The target is the ribonuclease P protein component from Dehalococcoidia.

Target sequence: MQEGKTRYLTKTSQYVMVHKSGSLWSGNLLVIKALPNGFSYNRFGFIVGKKVGKAVARNRVKRLLREIMRQTKAKPGWDIVFIARPDAEKAGFTELKSQTCKLLFKAGLIVENYEKTRLSPD

Starting binder sequence: LEALLRETARLVREAAEGVGNMTLEEFKRLFRALMRLLKRVKEELERAIREGASEATIEALRRAYRQIARAMYFMLDAGPPGAEDWVRRYGNQ

The predicted pose of the binder on its target:
Amino acid sequence: MQEGKTRYLTKTSQYVMVHKSGSLWSGNLLVIKALPNGFSYNRFGFIVGKKVGKAVARNRVKRLLREIMRQTKAKPGWDIVFIARPDAEKAGFTELKSQTCKLLFKAGLIVENYEKTRLSPD
Amino acid sequence: LEALLRETARLVREAAEGVGNMTLEEFKRLFRALMRLLKRVKEELERAIREGASEATIEALRRAYRQIARAMYFMLDAGPPGAEDWVRRYGNQ
Repeated sequence: MQEGKTRYLTKTSQYVMVHKSGSLWSGNLLVIKALPNGFSYNRFGFIVGKKVGKAVARNRVKRLLREIMRQTKAKPGWDIVFIARPDAEKAGFTELKSQTCKLLFKAGLIVENYEKTRLSPD
Repeated sequence: LEALLRETARLVREAAEGVGNMTLEEFKRLFRALMRLLKRVKEELERAIREGASEATIEALRRAYRQIARAMYFMLDAGPPGAEDWVRRYGNQ
């Protein structure tokens, strides 16, 4: 078993499930959609469309999001899709990570104390 | 709420019994029914949370939401030939 390996959505049908039936949380850089998957692990997907920029910019945003998810500890059992908004093109790692954590916190998907000093949401 | 949870149990059981053995037409019919149910349960869950329904009601709806999604993912994993293509087109509507 490859502990610490991040798992991703690998089929279009999985993206369709999250898109059509998942719950949505929005920020100015990212939208997150999440759907319970019934498994003991999470799966992540990223949608970085042409509105974000040219291929180099899109690939940079994807790389940053993948790294953020490797560092982020979310509650298990969720399929989570990150959708980059156009302003993500100009965002750095810190800004994207901050919004990721905030959106996951709003969604109730952060493992307790994940935000270092914050307890469960009120 | 009771009727929604009964329908969830019924459709989830139907999906489990048919996994790996559905025709494409049976798959399409059940997938549409489960998708409608999943959306209804999600909407009811969101409303229940917003309106401060009992913890028991909210937990029942959360469990239903998980159960339907899991059943649909199992159907997708073992879907008949053509199911993945059909679902992809369904999602682009």

All structures and binding effects described here are computed predictions rather than measurements.

## Candidate 1: E46R

With E46R, the binder underperforms the starting design by a wide margin in silico. Glu46, in binder helix 2, hydrogen-bonds to target Ser23, whereas arginine finds no lasting partner. The longer, positive side chain probably suits this spot poorly, and binder helix 4 also loses contacts. The mutation is dropped.

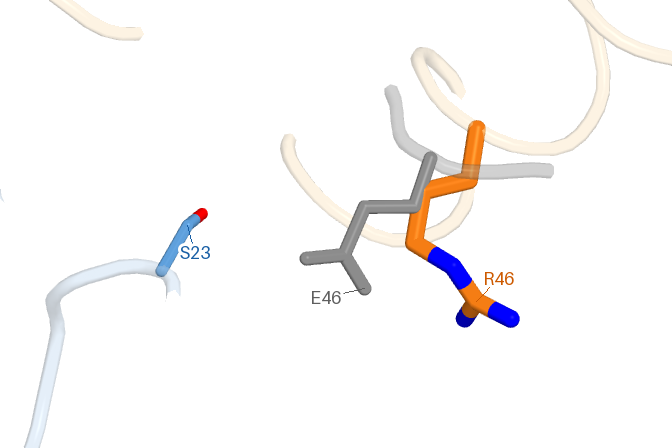
E46R is shown near target Ser23, with the old side chain in gray, the new one in orange and the target in blue. Here and below, any dashes link polar atoms that lie close in one sampled model; the text counts only contacts that most of the models share.

## Candidate 2: L38Q

The calculation strongly disfavors L38Q relative to the start. Leu38, in binder helix 2, rests against target Ser21. Glutamine keeps that contact and adds a hydrogen bond to the serine, but the bond from binder Glu46 to target Ser23 disappears. The new bond may not repay the cost of taking a polar amide out of water, and leucine stays.

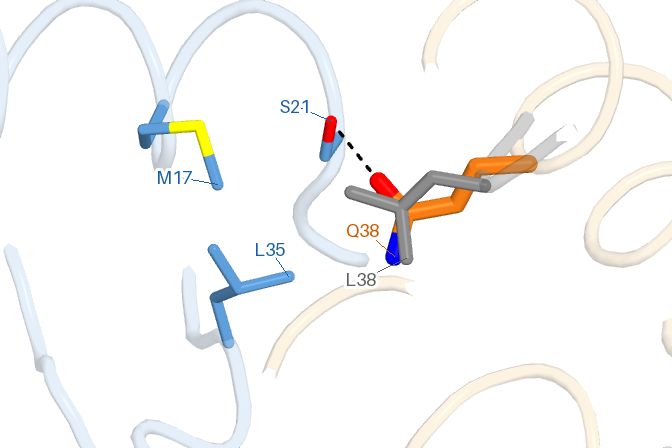
L38Q is shown with target Met17, Ser21 and Leu35.

## Candidate 3: Y73A

Y73A is expected to give a much weaker binder and is set aside. Tyr73, in binder helix 3, lies against target Gln14, Met17, Leu35, Asn37 and Asp79, and hydrogen-bonds to that aspartate. With alanine, the binder cannot be placed reliably on the target, which suggests that the large ring anchors the complex.

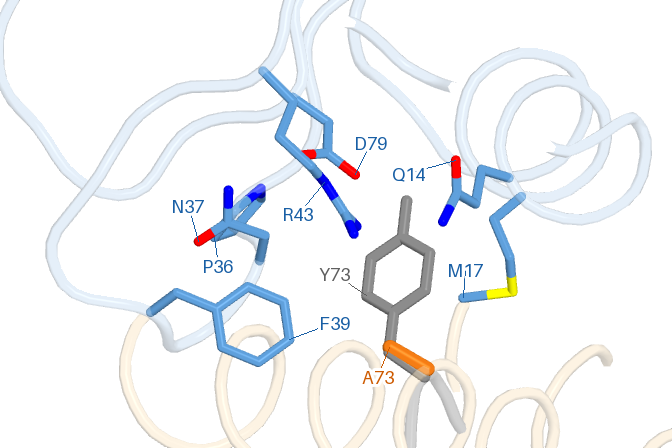
Y73A is laid onto the earlier pose, among target residues including Gln14, Met17, Asn37 and Asp79.

## Candidate 4: E84Q

E84Q greatly underperforms the start in silico and is not kept. Glu84, in binder helix 4, touches target Lys11 and hydrogen-bonds to the backbone and side chain of target Ser13. Glutamine retains only the side-chain bond, and binder Glu46 loses its hydrogen bond too. Since glutamine and glutamate are similar in size, the charged carboxylate seems to be what matters.

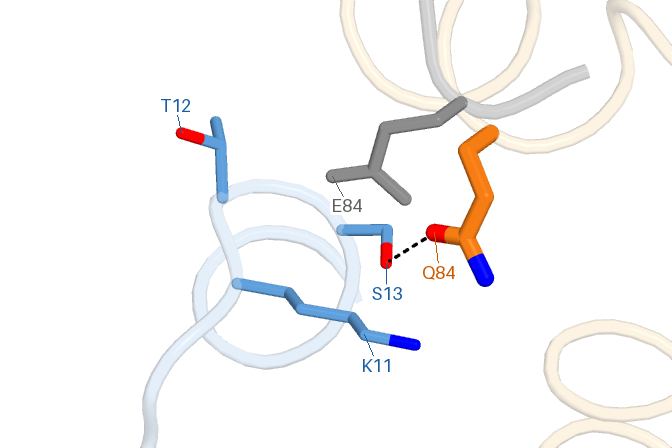
E84Q appears beside target Lys11, Thr12 and Ser13.

## Candidate 5: E84T

E84T is disfavored by the calculation, so glutamate remains. The short, branched threonine meets target Val16 instead of Lys11 and Ser13, and the binder shifts. New contacts form with target Lys20 and Ser23, but they apparently do not compensate for those given up here and along binder helix 2.

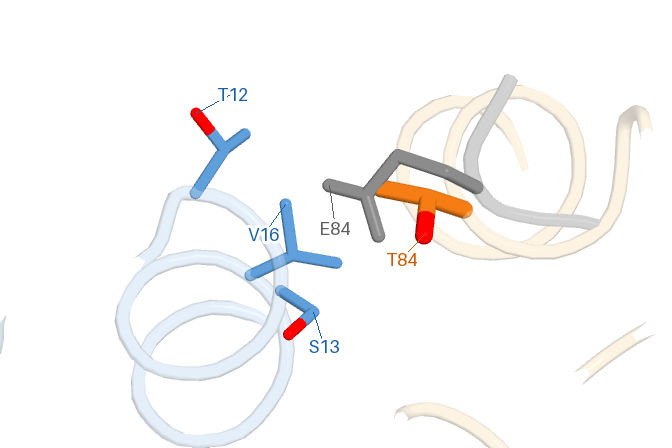
E84T is shown with target Thr12, Ser13 and Val16, with the old binder laid onto the new pose.

## Candidate 6: Y73H

A much weaker binder is expected from Y73H, and the mutation is discarded. Where binder Tyr73 has a broad set of contacts, histidine yields no trustworthy bound arrangement. Although aromatic and able to hydrogen-bond, it may be too small to cover target Met17 and Leu35 while reaching Asp79.

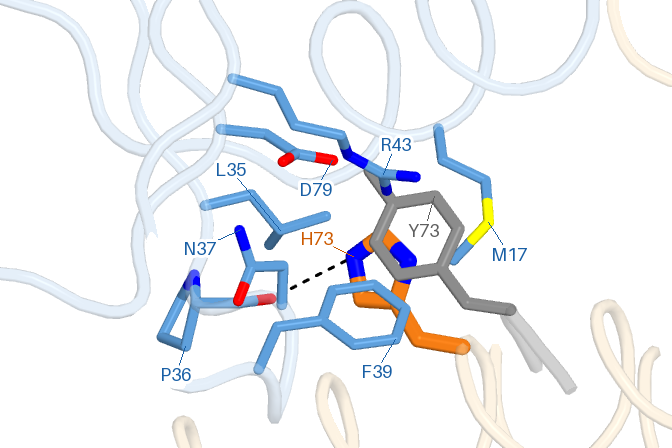
Y73H is shown among target residues including Met17, Leu35 and Asp79.

## Candidate 7: Y65P

Y65P underperforms the start in silico and is left behind. Tyr65, in binder helix 3, hydrogen-bonds to the backbone of target Ser21 and leans on Leu35 and Pro36. Proline keeps only the Pro36 contact, and neighboring contacts rearrange. Losing the aromatic ring and its hydroxyl is a likely cost, perhaps compounded by proline's tendency to distort helices.

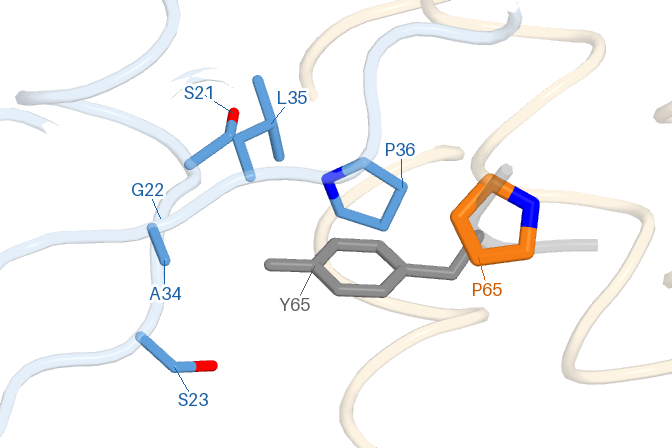
Y65P is shown with nearby target residues, including Ser21, Leu35 and Pro36.

## Candidate 8: E84R

The calculation heavily disfavors E84R, which is rejected. Binder Glu84 engages target Lys11 and Ser13, but the arginine variant has no dependable placement from which to read contacts. A plausible cause is that a positive hydrogen-bond donor replaces a negative acceptor near the target's lysine.

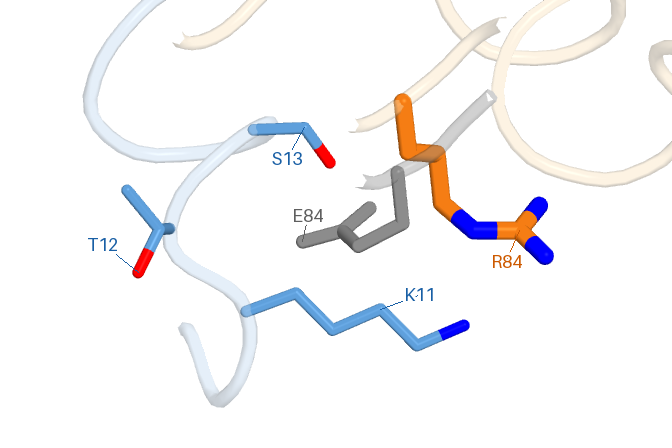
E84R is drawn alongside target Lys11, Thr12 and Ser13.

## Candidate 9: Y90E

The Y90E candidate is expected to be a far weaker binder than the start, so tyrosine stays. Tyr90, in binder helix 4, lies against target Lys20. Glutamate only grazes that lysine despite its opposite charge, and binder Met35 loses contact with it as well. The lysine's hydrocarbon stem may be better served by a broad ring.

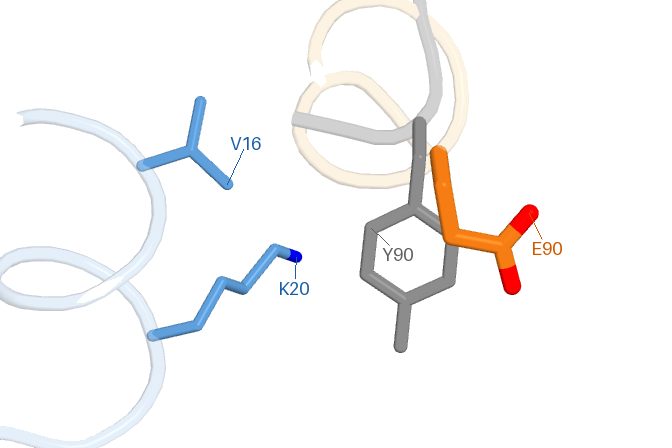
Y90E appears with target Val16 and Lys20.

## Candidate 10: E84M

In silico, E84M underperforms by a large margin and is dropped. Methionine touches target Thr12, Ser13 and Val16 but does not reproduce glutamate's hydrogen bonds. The binder moves, and its Lys42, Glu46 and Tyr65 lose their hydrogen bonds to the target. Nonpolar contact appears to be a poor substitute for the polar attachment at Ser13.

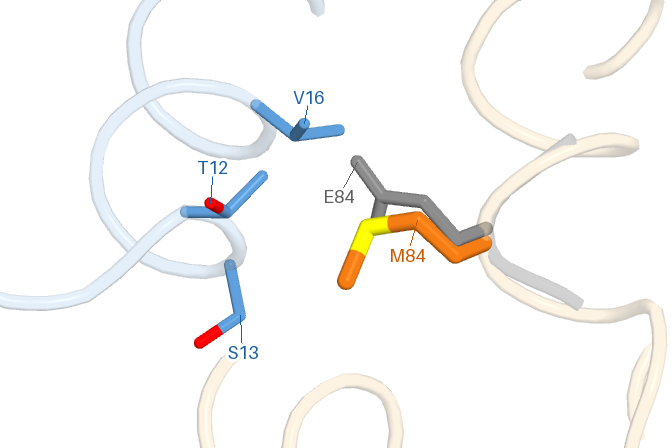
E84M is shown near target Thr12, Ser13 and Val16, with the old binder superimposed on the new pose.

## Candidate 11: Y73K

Y73K is strongly disfavored by the calculation and is not adopted. Lysine could in principle pair with target Asp79, the tyrosine's hydrogen-bond partner, yet no well-defined complex emerges. Together with alanine and histidine, this suggests that the site needs the bulk and reach of the whole tyrosine.

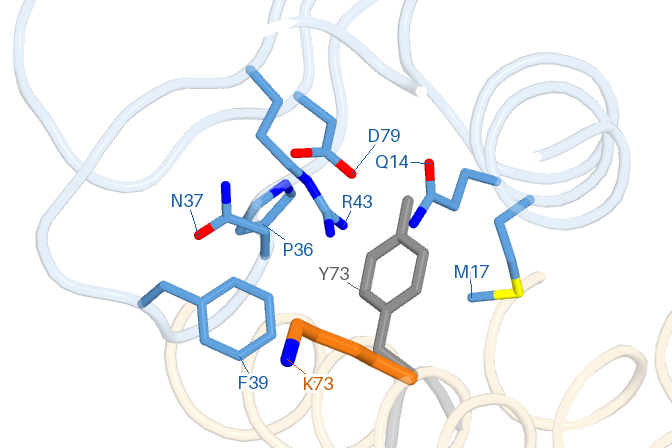
Y73K is overlaid on the earlier pose, near target residues including Met17, Asn37 and Asp79.

## Candidate 12: R70E

R70E is expected to make a much weaker binder, and arginine is retained. Arg70, in binder helix 3, sits against Gly38 in a target loop, while glutamate leaves the binder's position uncertain. Charge reversal may be responsible, although the modest glycine contact does not explain so large an effect.

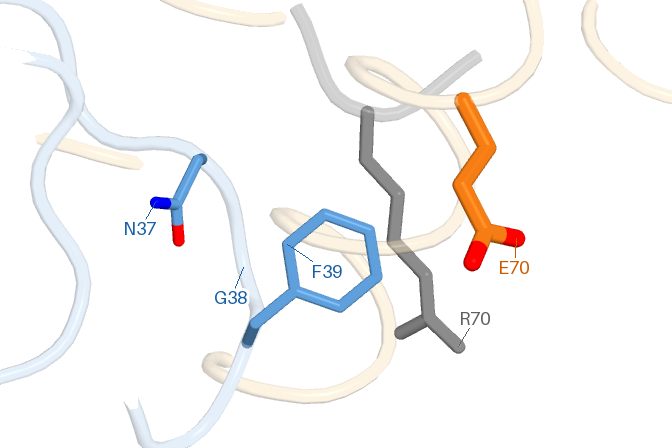
R70E is shown beside target Asn37, Gly38 and Phe39.

## Candidate 13: E84D

E84D underperforms the start in silico and is passed over. Aspartate preserves the charge and the bond to the side chain of target Ser13, but loses the backbone bond and the contact with target Lys11. Charge alone thus seems insufficient: glutamate's extra methylene probably brings the carboxylate within reach of these partners.

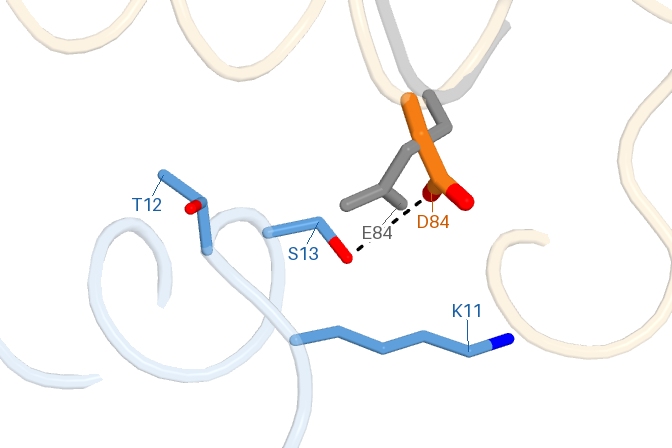
E84D is shown with target Lys11, Thr12 and Ser13.

## Candidate 14: R66N

The calculation disfavors R66N by a wide margin, leaving the start as the best design so far. At this position in binder helix 3, arginine and asparagine both touch target Pro36. The bond from binder Glu46 to target Ser23 is lost, but the local contacts offer no clear explanation.

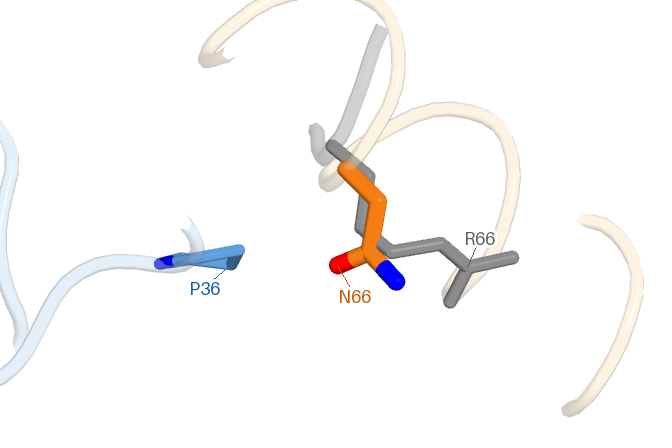
R66N appears next to target Pro36.

## Candidate 15: A69S

A69S outperforms the start in silico and becomes the best design so far. Ala69, in binder helix 3, touches target Leu35, whereas serine hydrogen-bonds to the backbone of target Pro36. The gain plausibly comes from a hydroxyl that can satisfy a backbone carbonyl while adding little bulk.

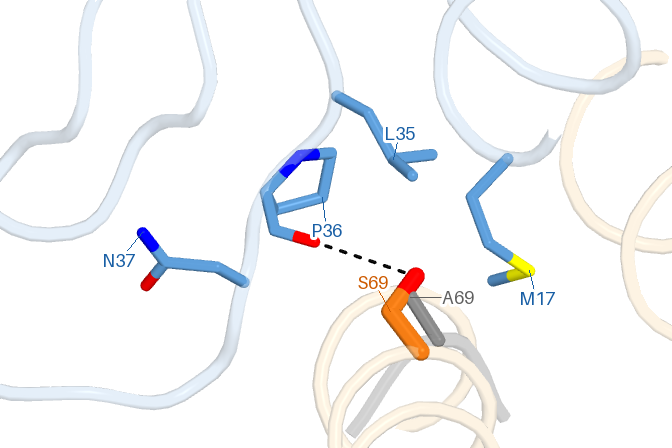
A69S is shown with target Met17, Leu35, Pro36 and Asn37.

## Candidate 16: Y65R

Adding Y65R to the A69S design is expected to give a far weaker binder, so Tyr65 stays. Arginine trades tyrosine's contacts with target Ser21, Leu35 and Pro36 for a hydrogen bond to the backbone of target Pro121. Binder Tyr73 also loses touch with target Gln14 and Phe39. As with proline, the new contacts seem unable to replace the ring and its hydroxyl.

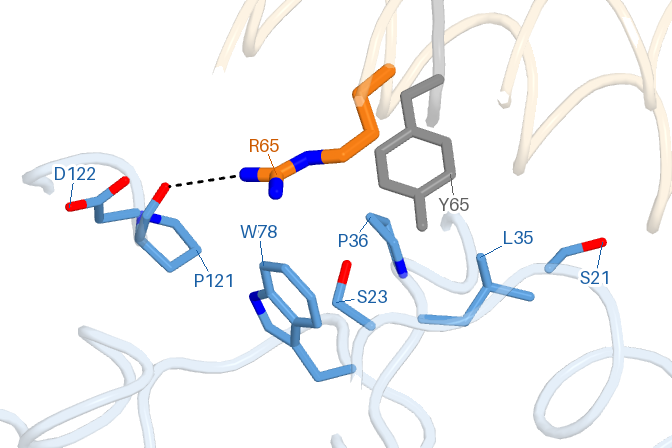
Y65R is shown among target residues including Ser21, Leu35, Pro36 and Pro121.

## Candidate 17: G79N

G79N, added to the A69S design, is favored by the calculation and is carried forward. Neither glycine nor asparagine at this binder loop position makes lasting contact with the target, so the contacts do not explain the gain, though an effect on loop shape is possible. The bond from binder Glu46 to target Ser23 disappears here too, suggesting that its loss alone does not account for the earlier setbacks.

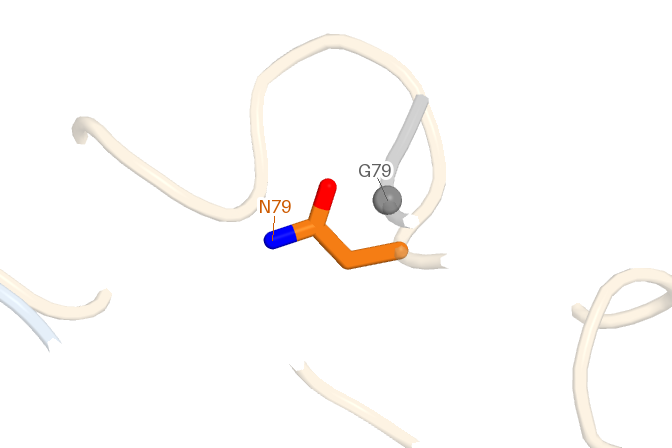
G79N is shown with no target residue near enough to draw.

## Candidate 18: W86F

With W86F, the binder performs about as well in silico as the best design so far, and the mutation is not adopted. Neither aromatic residue at this position in binder helix 4 steadily touches the target. Binder Asp77 gains a salt bridge to target Lys11, while binder Glu84 loses its hold on target Lys11 and Ser13. These changes may roughly cancel.

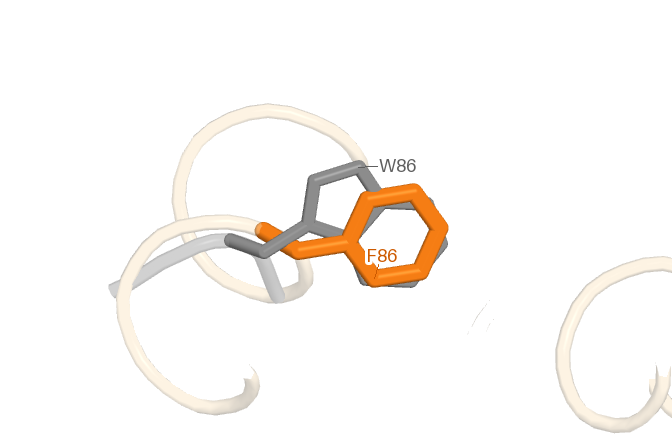
W86F is shown with no target residue within drawing range.

## The final design and what the target favors

The best design overall carries A69S and G79N and is expected to be a much stronger binder than the start, with a confidently predicted interface.

Final binder sequence: LEALLRETARLVREAAEGVGNMTLEEFKRLFRALMRLLKRVKEELERAIREGASEATIEALRRAYRQISRAMYFMLDANPPGAEDWVRRYGNQ

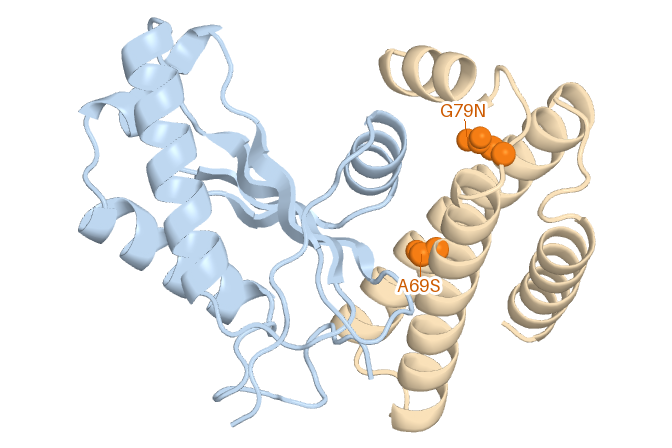
The final complex shows the target in pale blue and the binder in pale orange, with the A69S and G79N side chains as orange spheres.

The predictions favor an interface built around tyrosines on binder helix 3. Tyr73 covers target Met17, Leu35 and their neighbors while bonding to Asp79, and Tyr65 spans from target Leu35 and Pro36 to the Ser21 backbone. Between them, a small hydrogen-bond donor, binder Ser69, suits the backbone of target Pro36. On binder helix 4, Glu84 is preferred to every replacement tried, apparently because both its charge and its length suit target Lys11 and Ser13.

Around these anchors, the calculation favors the binder's nonpolar Leu38 against target Ser21, its aromatic Tyr90 against target Lys20, and its Arg66 and Arg70 along the target's Pro36 to Phe39 stretch. It also prefers glutamate to arginine at binder position 46, and asparagine to glycine at binder position 79, away from the interface.

The predictions argue against replacing the interface tyrosines, reversing the charge at binder positions 46, 70 or 84, or giving up a well-fitted side chain merely to offer the target an opposite charge. An added hydrogen bond looks most promising when it takes little room and leaves the surrounding contacts in place.